Student: The target is a cyclic diguanosine monophosphate-binding protein from Rhodanobacteraceae: MEASRPSGERRRFQRIALQGAVKLYARDGSWPADLIDLSLRGVLVSHPAGCDQPPGTRFRMDLRIFENLPVSMGVSLMRSDATQLAFAWDRIDLDSFARLKRLLELNVEQPELLHRELTELGR

The starting nanobody, numbered sequentially, is: QVQLQESGGGLVQPGGSLRLSCAASGSISSVNIVGWYRQAPGKQREPVAISFVSGSTSYAEPVKGRFTISRDNAQNKVYLQMNSLKPEDTAVYYCWLLNVRDDTESWGQGTQVTVSS

Co-folded model of the target and the binder:
Amino acid sequence: MEASRPSGERRRFQRIALQGAVKLYARDGSWPADLIDLSLRGVLVSHPAGCDQPPGTRFRMDLRIFENLPVSMGVSLMRSDATQLAFAWDRIDLDSFARLKRLLELNVEQPELLHRELTELGR
Amino acid sequence: QVQLQESGGGLVQPGGSLRLSCAASGSISSVNIVGWYRQAPGKQREPVAISFVSGSTSYAEPVKGRFTISRDNAQNKVYLQMNSLKPEDTAVYYCWLLNVRDDTESWGQGTQVTVSS
């Protein structure tokens, strides 16, 4: 595992295109969706049929990357259009945040290792 | 480019308190996630406290109830109040900022906190 970056360094992260199943929960219902990408600010998913919630709506999101790695988190809807919903993180525990950040770092620095890391998470 | 400078570290006895400050060279606004990380000798840098854009905060389990993150956007400062300090809290503490508009992160230079009798 690579050590933390030196102090004072600035880095631009890129989104990771990942496949995964998503379940969204709000006060009025629940909807299945597909993961489109992840970033340090939030998550982009497919727009499920019948989900007409306005921006600002808080959801609980269950995200399954591979069959055995469920993550549950609080998200806020930032944008919606006919094909996609964009969420910002609203409440995520720091262990989950650190894991997500690790995946995004690998995507920038050592993309070949990202496949290995995702395989390990799926076990 | 936002530059971050920490202060407030030092040597303190167990049970004591310290308040870390982080001065940002540019505006810290509602589009910035801010936080504190720490790195103990021989360990990886780990998050300690994060303040999200929504105003929600999250803390690492070992520090919950003892540490409080806050920010002052008018003065472009981020703080970490550390109470009931333990030897296990000994580390270099880093201020961290993520701009969610362009997905860039910035780190401070670090400030040493040593908790020792």
């Amino acid at each position: 595992m690579e050590a933390s970056r030196p102090s004072g360094e600035r880095r631009r992260f890129q989104r990771i295109a990942l496949q995964g199943a998503v379940k969204l929960y709000a006060r009025d219902g629940s909807w299945p969706a597909d993961l489109i990408d992840l970033s340090l600010r939030g998550v982009l998913v497919s727009h499920p049929a019948g989900c007409d919630q306005p921006p600002g709506t808080r959801f609980r999101m269950d995200l399954r990357i591979f069959e055995n790695l469920p993550v549950s988190m609080g998200v806020s809807l930032m944008r919606s259009d006919a094909t996609q919903l964009a969420f910002a993180w609203d409440r995520i525990d720091l262990d989950s945040f650190a894991r997500l950040k690790r995946l995004l770092e690998l995507n920038v620095e050592q993309p070949e290792l990202l496949h290995r890391e995702l395989t390990e998470l799926g076990r | 480019q936002v530059q971050l400078q920490e202060s407030g570290g030092g040597l303190v006895q167990p049970g004591g308190s310290l308040r870390l400050s982080c001065a940002a060279s540019g505006s810290i606004s509602s589009v910035n996630i801010v936080g504190w990380y720490r790195q103990a000798p021989g360990k990886q840098r780990e998050p300690v406290a994060i303040s999200f854009v929504s105003g929600s905060t999250s803390y690492a389990e070992p520090v919950k109830g003892r540490f409080t993150i806050s920010r002052d956007n008018a003065q472009n400062k981020v703080y970490l109040q550390m109470n009931s300090l333990k030897p296990e809290d000994t580390a270099v503490y880093y201020c961290w900022l993520l701009n969610v508009r362009d997905d860039t992160e910035s780190w401070g230079q670090g400030t040493q906190v040593t908790v020792s009798s």

Tutor: All structures and outcomes here come from computation rather than experiment.

Student: The first candidate makes the binder replacements Y59→F in CDR2, and N99→D and S106→W in CDR3. Y59 grazes target L94, N99 has no steady partner, and S106 brushes target E9 and R10. Is it predicted to be the better binder?

Tutor: Yes, predicted better, and it becomes the working design. W106 packs on target R10, while binder Q1 leaves it. Contacts at 59 and 99 are unchanged. An indole against arginine is a plausible gain, though no replacement is isolated.

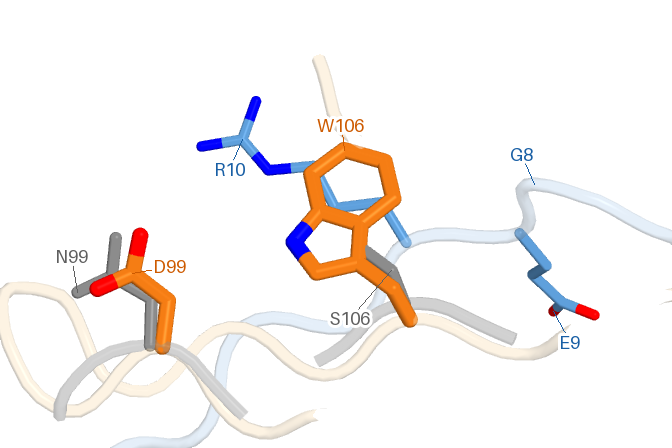
Binder S106→W and N99→D near target G8, E9 and R10, with old side chains gray, new ones orange and target residues blue. Only one of the repeated predictions is pictured each time, with dashes for its possible hydrogen bonds; only those that persist from model to model count as bonds in the text.

Student: Next come I33→T in CDR1 and L98→R in CDR3. I33 skims target L40 and R41, and L98 rests on that L40. Is the binder expected to attach better than before?

Tutor: No, far less well, with no reliable pose, so both are dropped. I suspect R98, which brings positive charge to a hydrophobic contact near target R41.

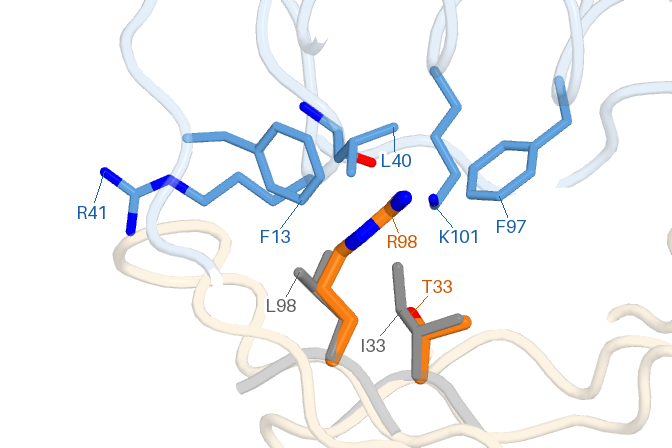
L98→R and I33→T overlaid on the earlier pose, by target F13, L40 and R41.

Student: Take S56→R in CDR2 and E105→A in CDR3. S56 hydrogen-bonds to target D90. Binder E105 pairs backbones with target R11, packs on R11 and F13, and salt-bridges R11 and K101, though it lies near the target's own E105. Does predicted binding go down?

Tutor: Yes, sharply. No convincing complex forms, and the working design stays. Alanine cannot make those salt bridges, and arginine may crowd position 56; either could be responsible.

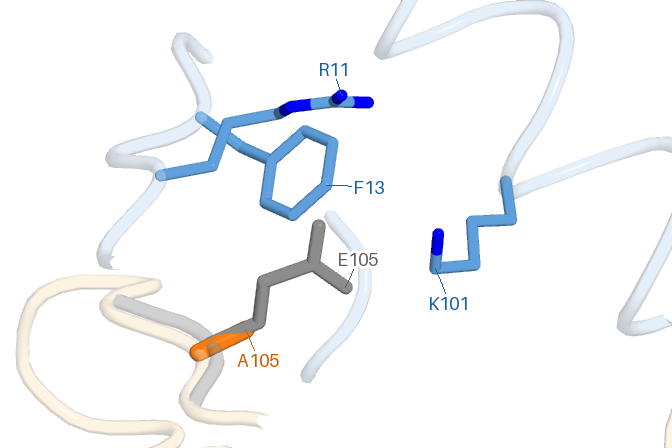
E105→A overlaid on the earlier pose, by target R11, F13 and K101.

Student: Do F52→Y, D103→E and E105→R weaken modelled binding? F52, in CDR2, lies against target I92 and F97. D103, in CDR3, packs and pairs backbones with target F13, and binder E105 has its salt bridges.

Tutor: They do, greatly, leaving no dependable pose, and none is kept. Reversing the charge beside target R11 and K101 is a likely cause, although it obscures what the other replacements do.

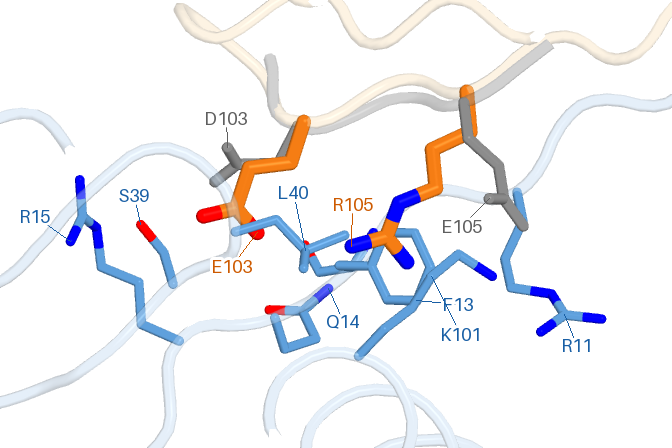
E105→R and D103→E overlaid on the earlier pose, by target R11, F13, R15 and K101.

Student: In CDR2, V53 has no lasting contact and S54 hydrogen-bonds to target D90. Do V53→F and S54→V compromise predicted recognition?

Tutor: No, it improves, and both are carried forward. F53 packs on target M78 and A88, and V54 on M78 and D90. Binder I33 also settles against target R41, and F52 against W89. Covering this nonpolar strand surface probably outweighs the lost hydrogen bond.

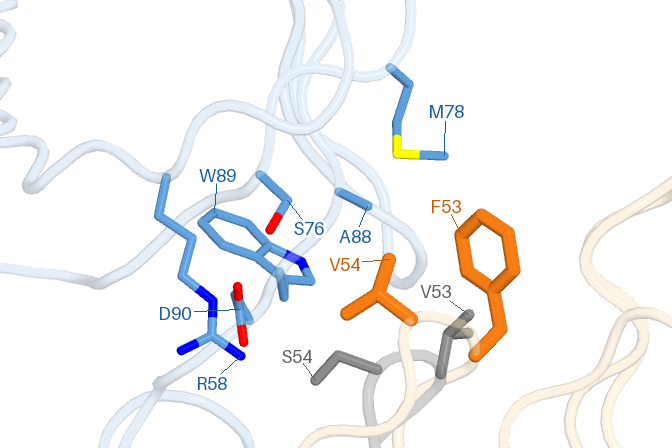
S54→V and V53→F by target M78, A88, W89 and D90.

Student: Now I33→T is paired with F59→Y. I33 packs on target R41, and F59 just reaches target L94. Is this variant predicted to bind better?

Tutor: Yes, and it is the new working design. T33 has no steady contact, and Y59 still grazes target L94. Binder S56 trades a hydrogen bond to the target's D90 backbone for one to R91's, while L98 and D102 lose contacts. These changes don't explain the gain, but tolerance of T33 points further to R98 in the earlier loss.

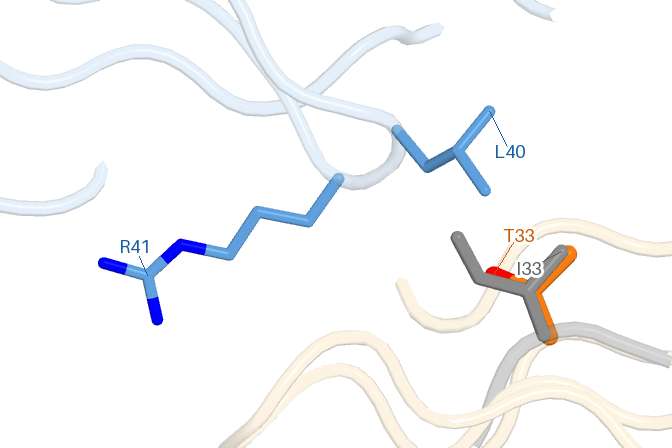
I33→T by target L40 and R41.

Student: Consider D102→N, E105→K and W106→Y in CDR3. D102 brushes target R12 and F13, binder E105 bridges target R11 and K101, and W106 covers target R10. Is attachment expected to improve?

Tutor: No, it is far poorer, without a credible pose, so we discard them. Removing acids and adding lysine probably suits this arginine-rich stretch of target badly.

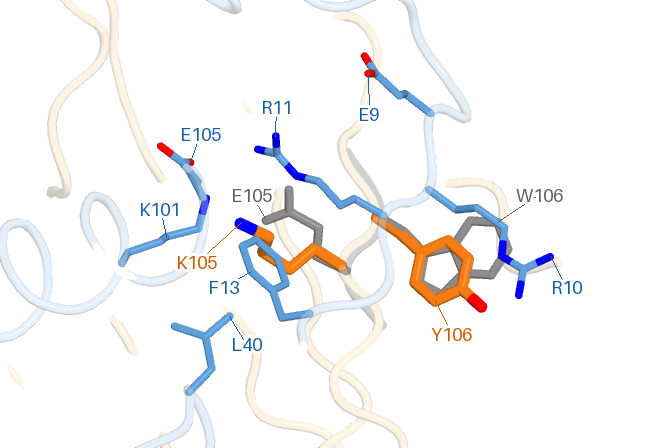
E105→K and W106→Y overlaid on the earlier pose, by target R10, R11 and K101.

Student: I50, in CDR2, sits against target L94 and F97, and Y59 skims that L94. With I50→L and Y59→F, does computed binding fall?

Tutor: No, it stays about level, and the working design is unchanged. L50 and F59 keep the same contacts. This helix face seems to accept either similarly sized aliphatic residue at 50.

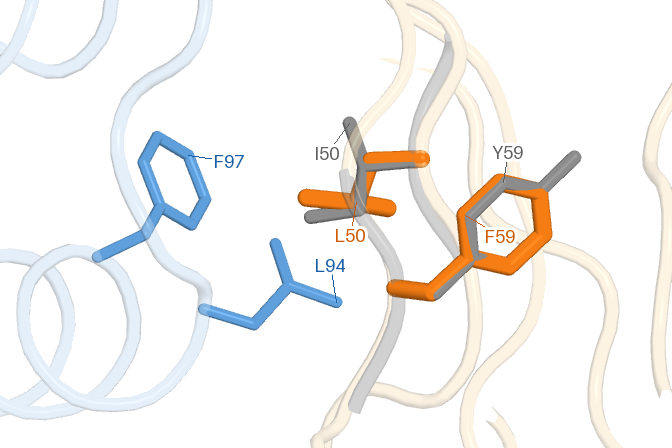
I50→L and Y59→F by target L94 and F97.

Student: S56 hydrogen-bonds to target D90 and the R91 backbone, while T104 in CDR3 packs on target R10. Do S56→R and T104→D weaken predicted binding?

Tutor: Yes, severely; no trustworthy pose emerges, and neither stays. Both look like good charge matches, but arginine may be too bulky here and would also neighbour target R91. Its share of the loss remains uncertain.

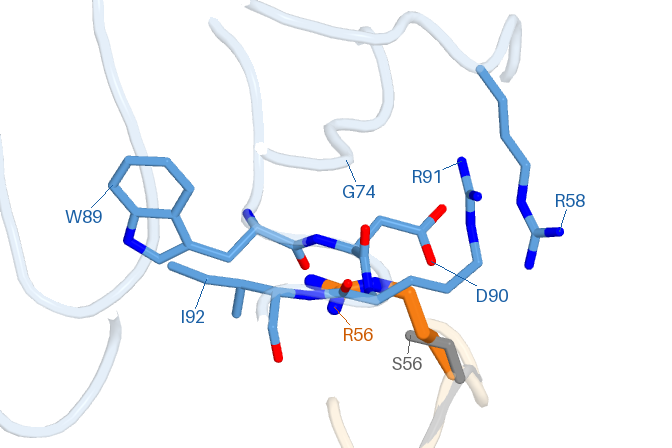
S56→R overlaid on the earlier pose, by target R58, D90 and R91.

Student: D103 packs and pairs backbones with target F13, and T104 leans on target R10. Do D103→G and T104→V compromise recognition in the model?

Tutor: No, it is about the same, and they are not adopted. G103 keeps the backbone bond, V104 packs on target R12 instead, and binder F53 reaches target R41. The aspartate side chain apparently contributes little.

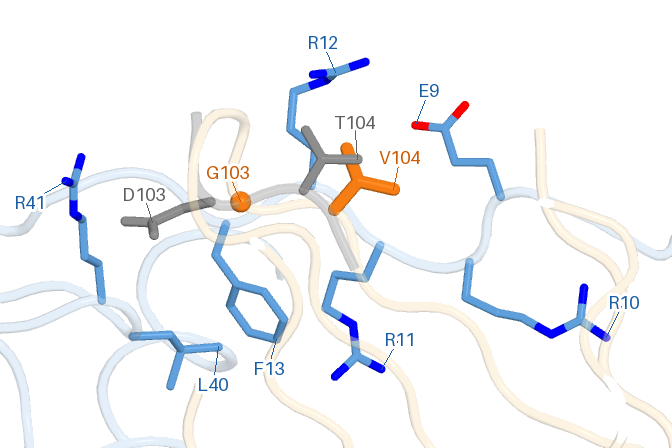
D103→G and T104→V by target R10, R12 and F13.

Student: What about I50→W, F52→Y and R101→D? I50 and F52 cover target L94, I92 and F97 between them, while R101 in CDR3 grazes target R41. Is this predicted to be the better binder?

Tutor: No, far worse, with no reliable placement, so it is set aside. A larger ring and an added hydroxyl may overfill the hydrophobic contact, though D101 cannot be cleared.

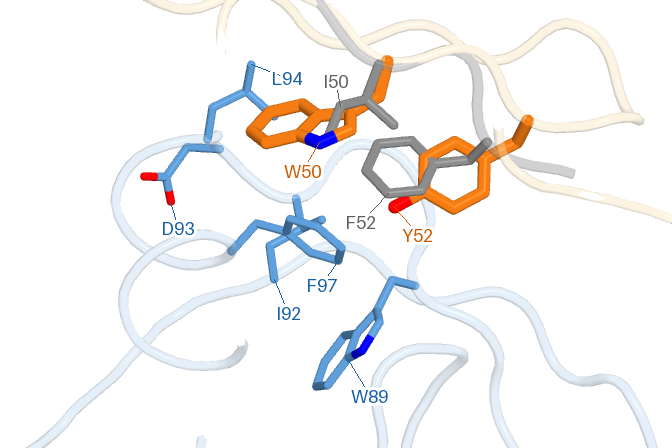
F52→Y and I50→W overlaid on the earlier pose, by target I92, L94 and F97.

Student: Next are T104→W, where threonine touches target R10, and E105→Y, where glutamate bridges target R11 and K101. Does the modelled binder attach better?

Tutor: No, much less well, and neither is retained. W104 spreads over target R10, R11 and R12, and binder D103 gains a salt bridge to R12. Y105 keeps the backbone bond and packing but loses its salt bridges, while binder V54, W96 and V100 lose contacts. Extra aromatic packing seems a poor substitute for the charge at 105.

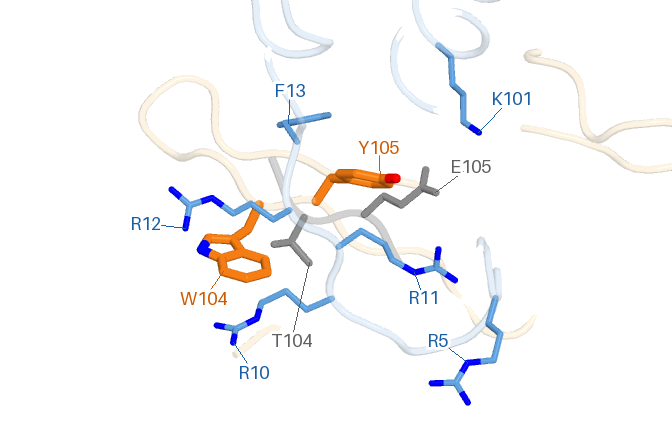
E105→Y and T104→W by target R10, R11, R12 and K101.

Student: S56 bonds to target D90 and R91, D103 to the target's F13 backbone, and W106 lies on target R10. After S56→T, D103→G and W106→S, does predicted binding drop?

Tutor: Yes, steeply, so the working design stands. The pose shifts. T56 packs on target D90 and bonds to its backbone, G103 loses the backbone pairing, S106 holds nothing steadily, and CDR2 loses contacts with target M78 and A88. Since G103 was tolerated before, T56 or the missing tryptophan seems likelier to matter.

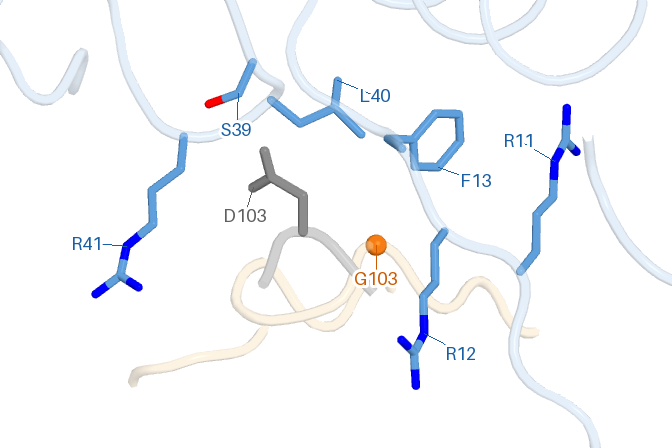
D103→G by target R12, F13 and L40.

Student: Y59 brushes target L94, and V100 in CDR3 packs on target R41 and bonds to it through the backbone. Do Y59→V and V100→L weaken computed binding?

Tutor: No, it looks unaffected, and we keep the working design. V59 still brushes target L94. L100 packs on target R41 without the hydrogen bond, and binder F53 joins it there, perhaps compensating.

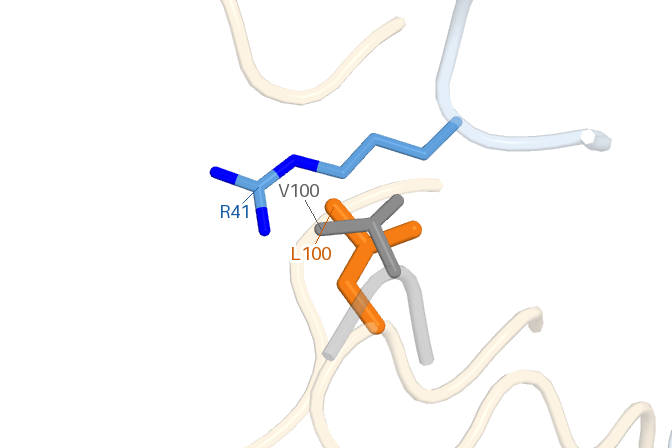
V100→L by target R41.

Student: F53→V, V54→S and W106→S restore starting residues. F53 and V54 cover target M78, A88 and D90, and W106 covers target R10. Is predicted recognition compromised?

Tutor: Yes, heavily, and the reversions are dropped. S54 regains its hydrogen bond to target D90, but V53 only skims A88, and S106 only E9 and R10. Binder S56 also loses target R91. This suggests the packing residues matter as a group.

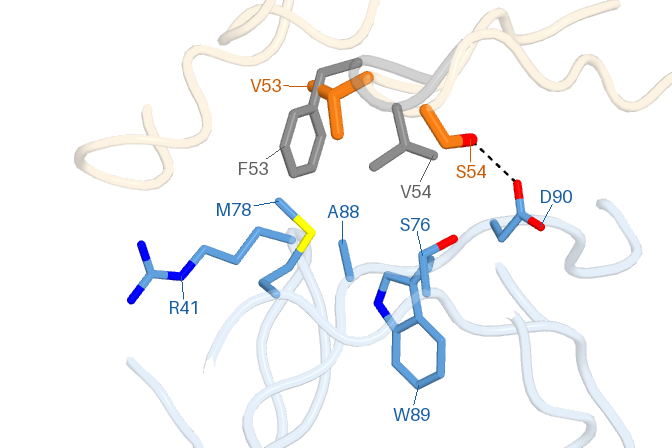
V54→S and F53→V by target M78, A88 and D90.

Student: Take F52→M, L98→T and T104→I, whose present residues pack respectively on target I92 and F97, on L40, and on R10. Is the variant predicted to bind better?

Tutor: No, worse, so it goes no further. M52 touches target W89, D90 and F97 but leaves I92, T98 keeps L40, and I104 moves to R12. Binder V54 loses target M78, and S56 loses R91. Methionine and threonine may fill the hydrophobic contacts less well.

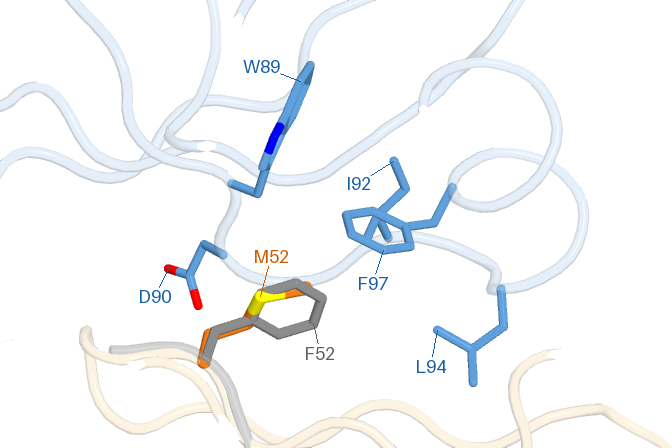
F52→M by target W89, D90, I92 and F97.

Student: In CDR2, S56 bonds to target D90 and R91, while S58 bonds to the target's I92 backbone and touches L94. With S56→I and S58→A, is attachment expected to improve?

Tutor: No, it is far weaker, with no credible pose, and both are discarded. They remove hydroxyls facing the target's backbone, and branched isoleucine may crowd position 56.

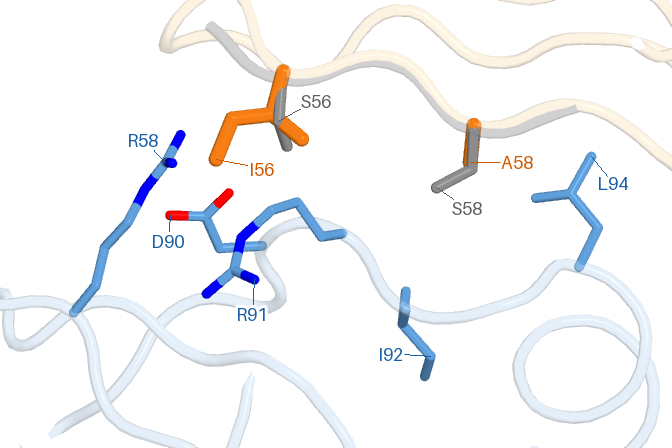
S56→I and S58→A overlaid on the earlier pose, by target D90, R91 and I92.

Student: Now S56→G and D103→E. Again, S56 bonds to target D90 and R91, and D103 packs and pairs backbones with target F13. Does predicted binding go down?

Tutor: No, it goes up, and both enter the working design. G56 bonds to target D90 through its backbone, and neighbouring F52, F53 and V54 gain packing. E103 keeps target F13, adds salt bridges to R15 and R41, and hydrogen-bonds to S39 and the L40 backbone. Glutamate's extra carbon probably supplies the reach, while glycine may let CDR2 settle closer; their effects aren't separated.

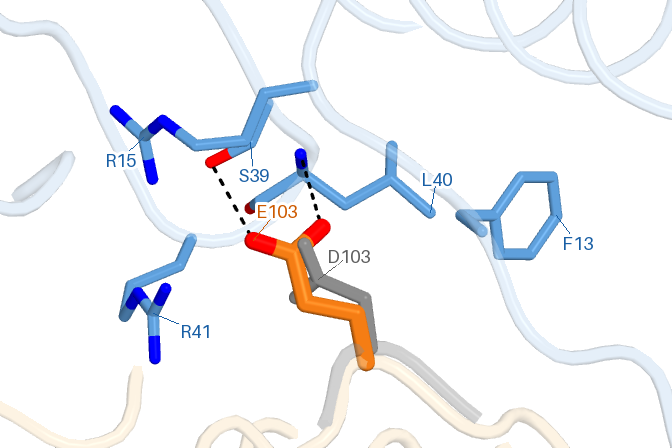
D103→E by target F13, R15, S39, L40 and R41.

Student: Which design is best overall?

Tutor: That one, with a confident modelled interface and far better predicted binding than the start. It carries I33→T, V53→F, S54→V, S56→G, N99→D, D103→E and S106→W.

Its sequence is: QVQLQESGGGLVQPGGSLRLSCAASGSISSVNTVGWYRQAPGKQREPVAISFFVGGTSYAEPVKGRFTISRDNAQNKVYLQMNSLKPEDTAVYYCWLLDVRDETEWWGQGTQVTVSS

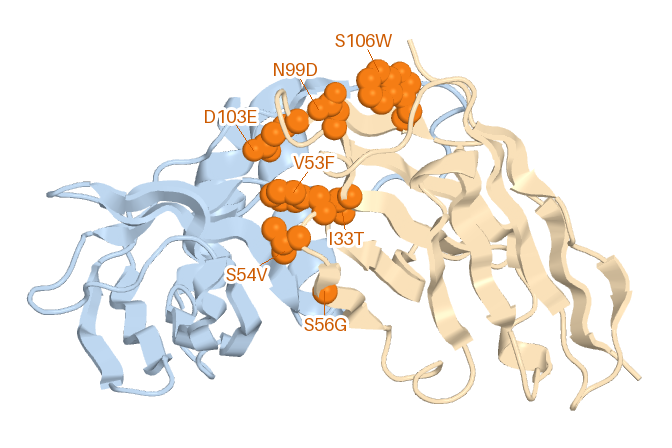
The whole final complex, with target pale blue, binder pale orange and side chains differing from the start as orange spheres.

Student: What does this target want from a binder?

Tutor: The predictions favor a CDR3 that pairs backbones with target R11 and F13 and offers glutamates: binder E103 toward target R15 and R41, and binder E105 toward target K101. Tryptophan at 106 suits target R10.

They also favor hydrophobic coverage. Binder I50 or L50, F52 and W96 meet the target's L94 and F97 helix face, binder F53 and V54 cover target M78, and binder L98 meets target L40. Beside target D90 to I92, they favor glycine or serine at 56 and serine at 58. Position 59 is permissive.

Candidates fare poorly when they lose the acid at 105, enlarge 56, put arginine at 98, add bulk at 50 and 52, or strip the packing residues at 53, 54 and 106. Because replacements come in groups, each individual preference remains an inference.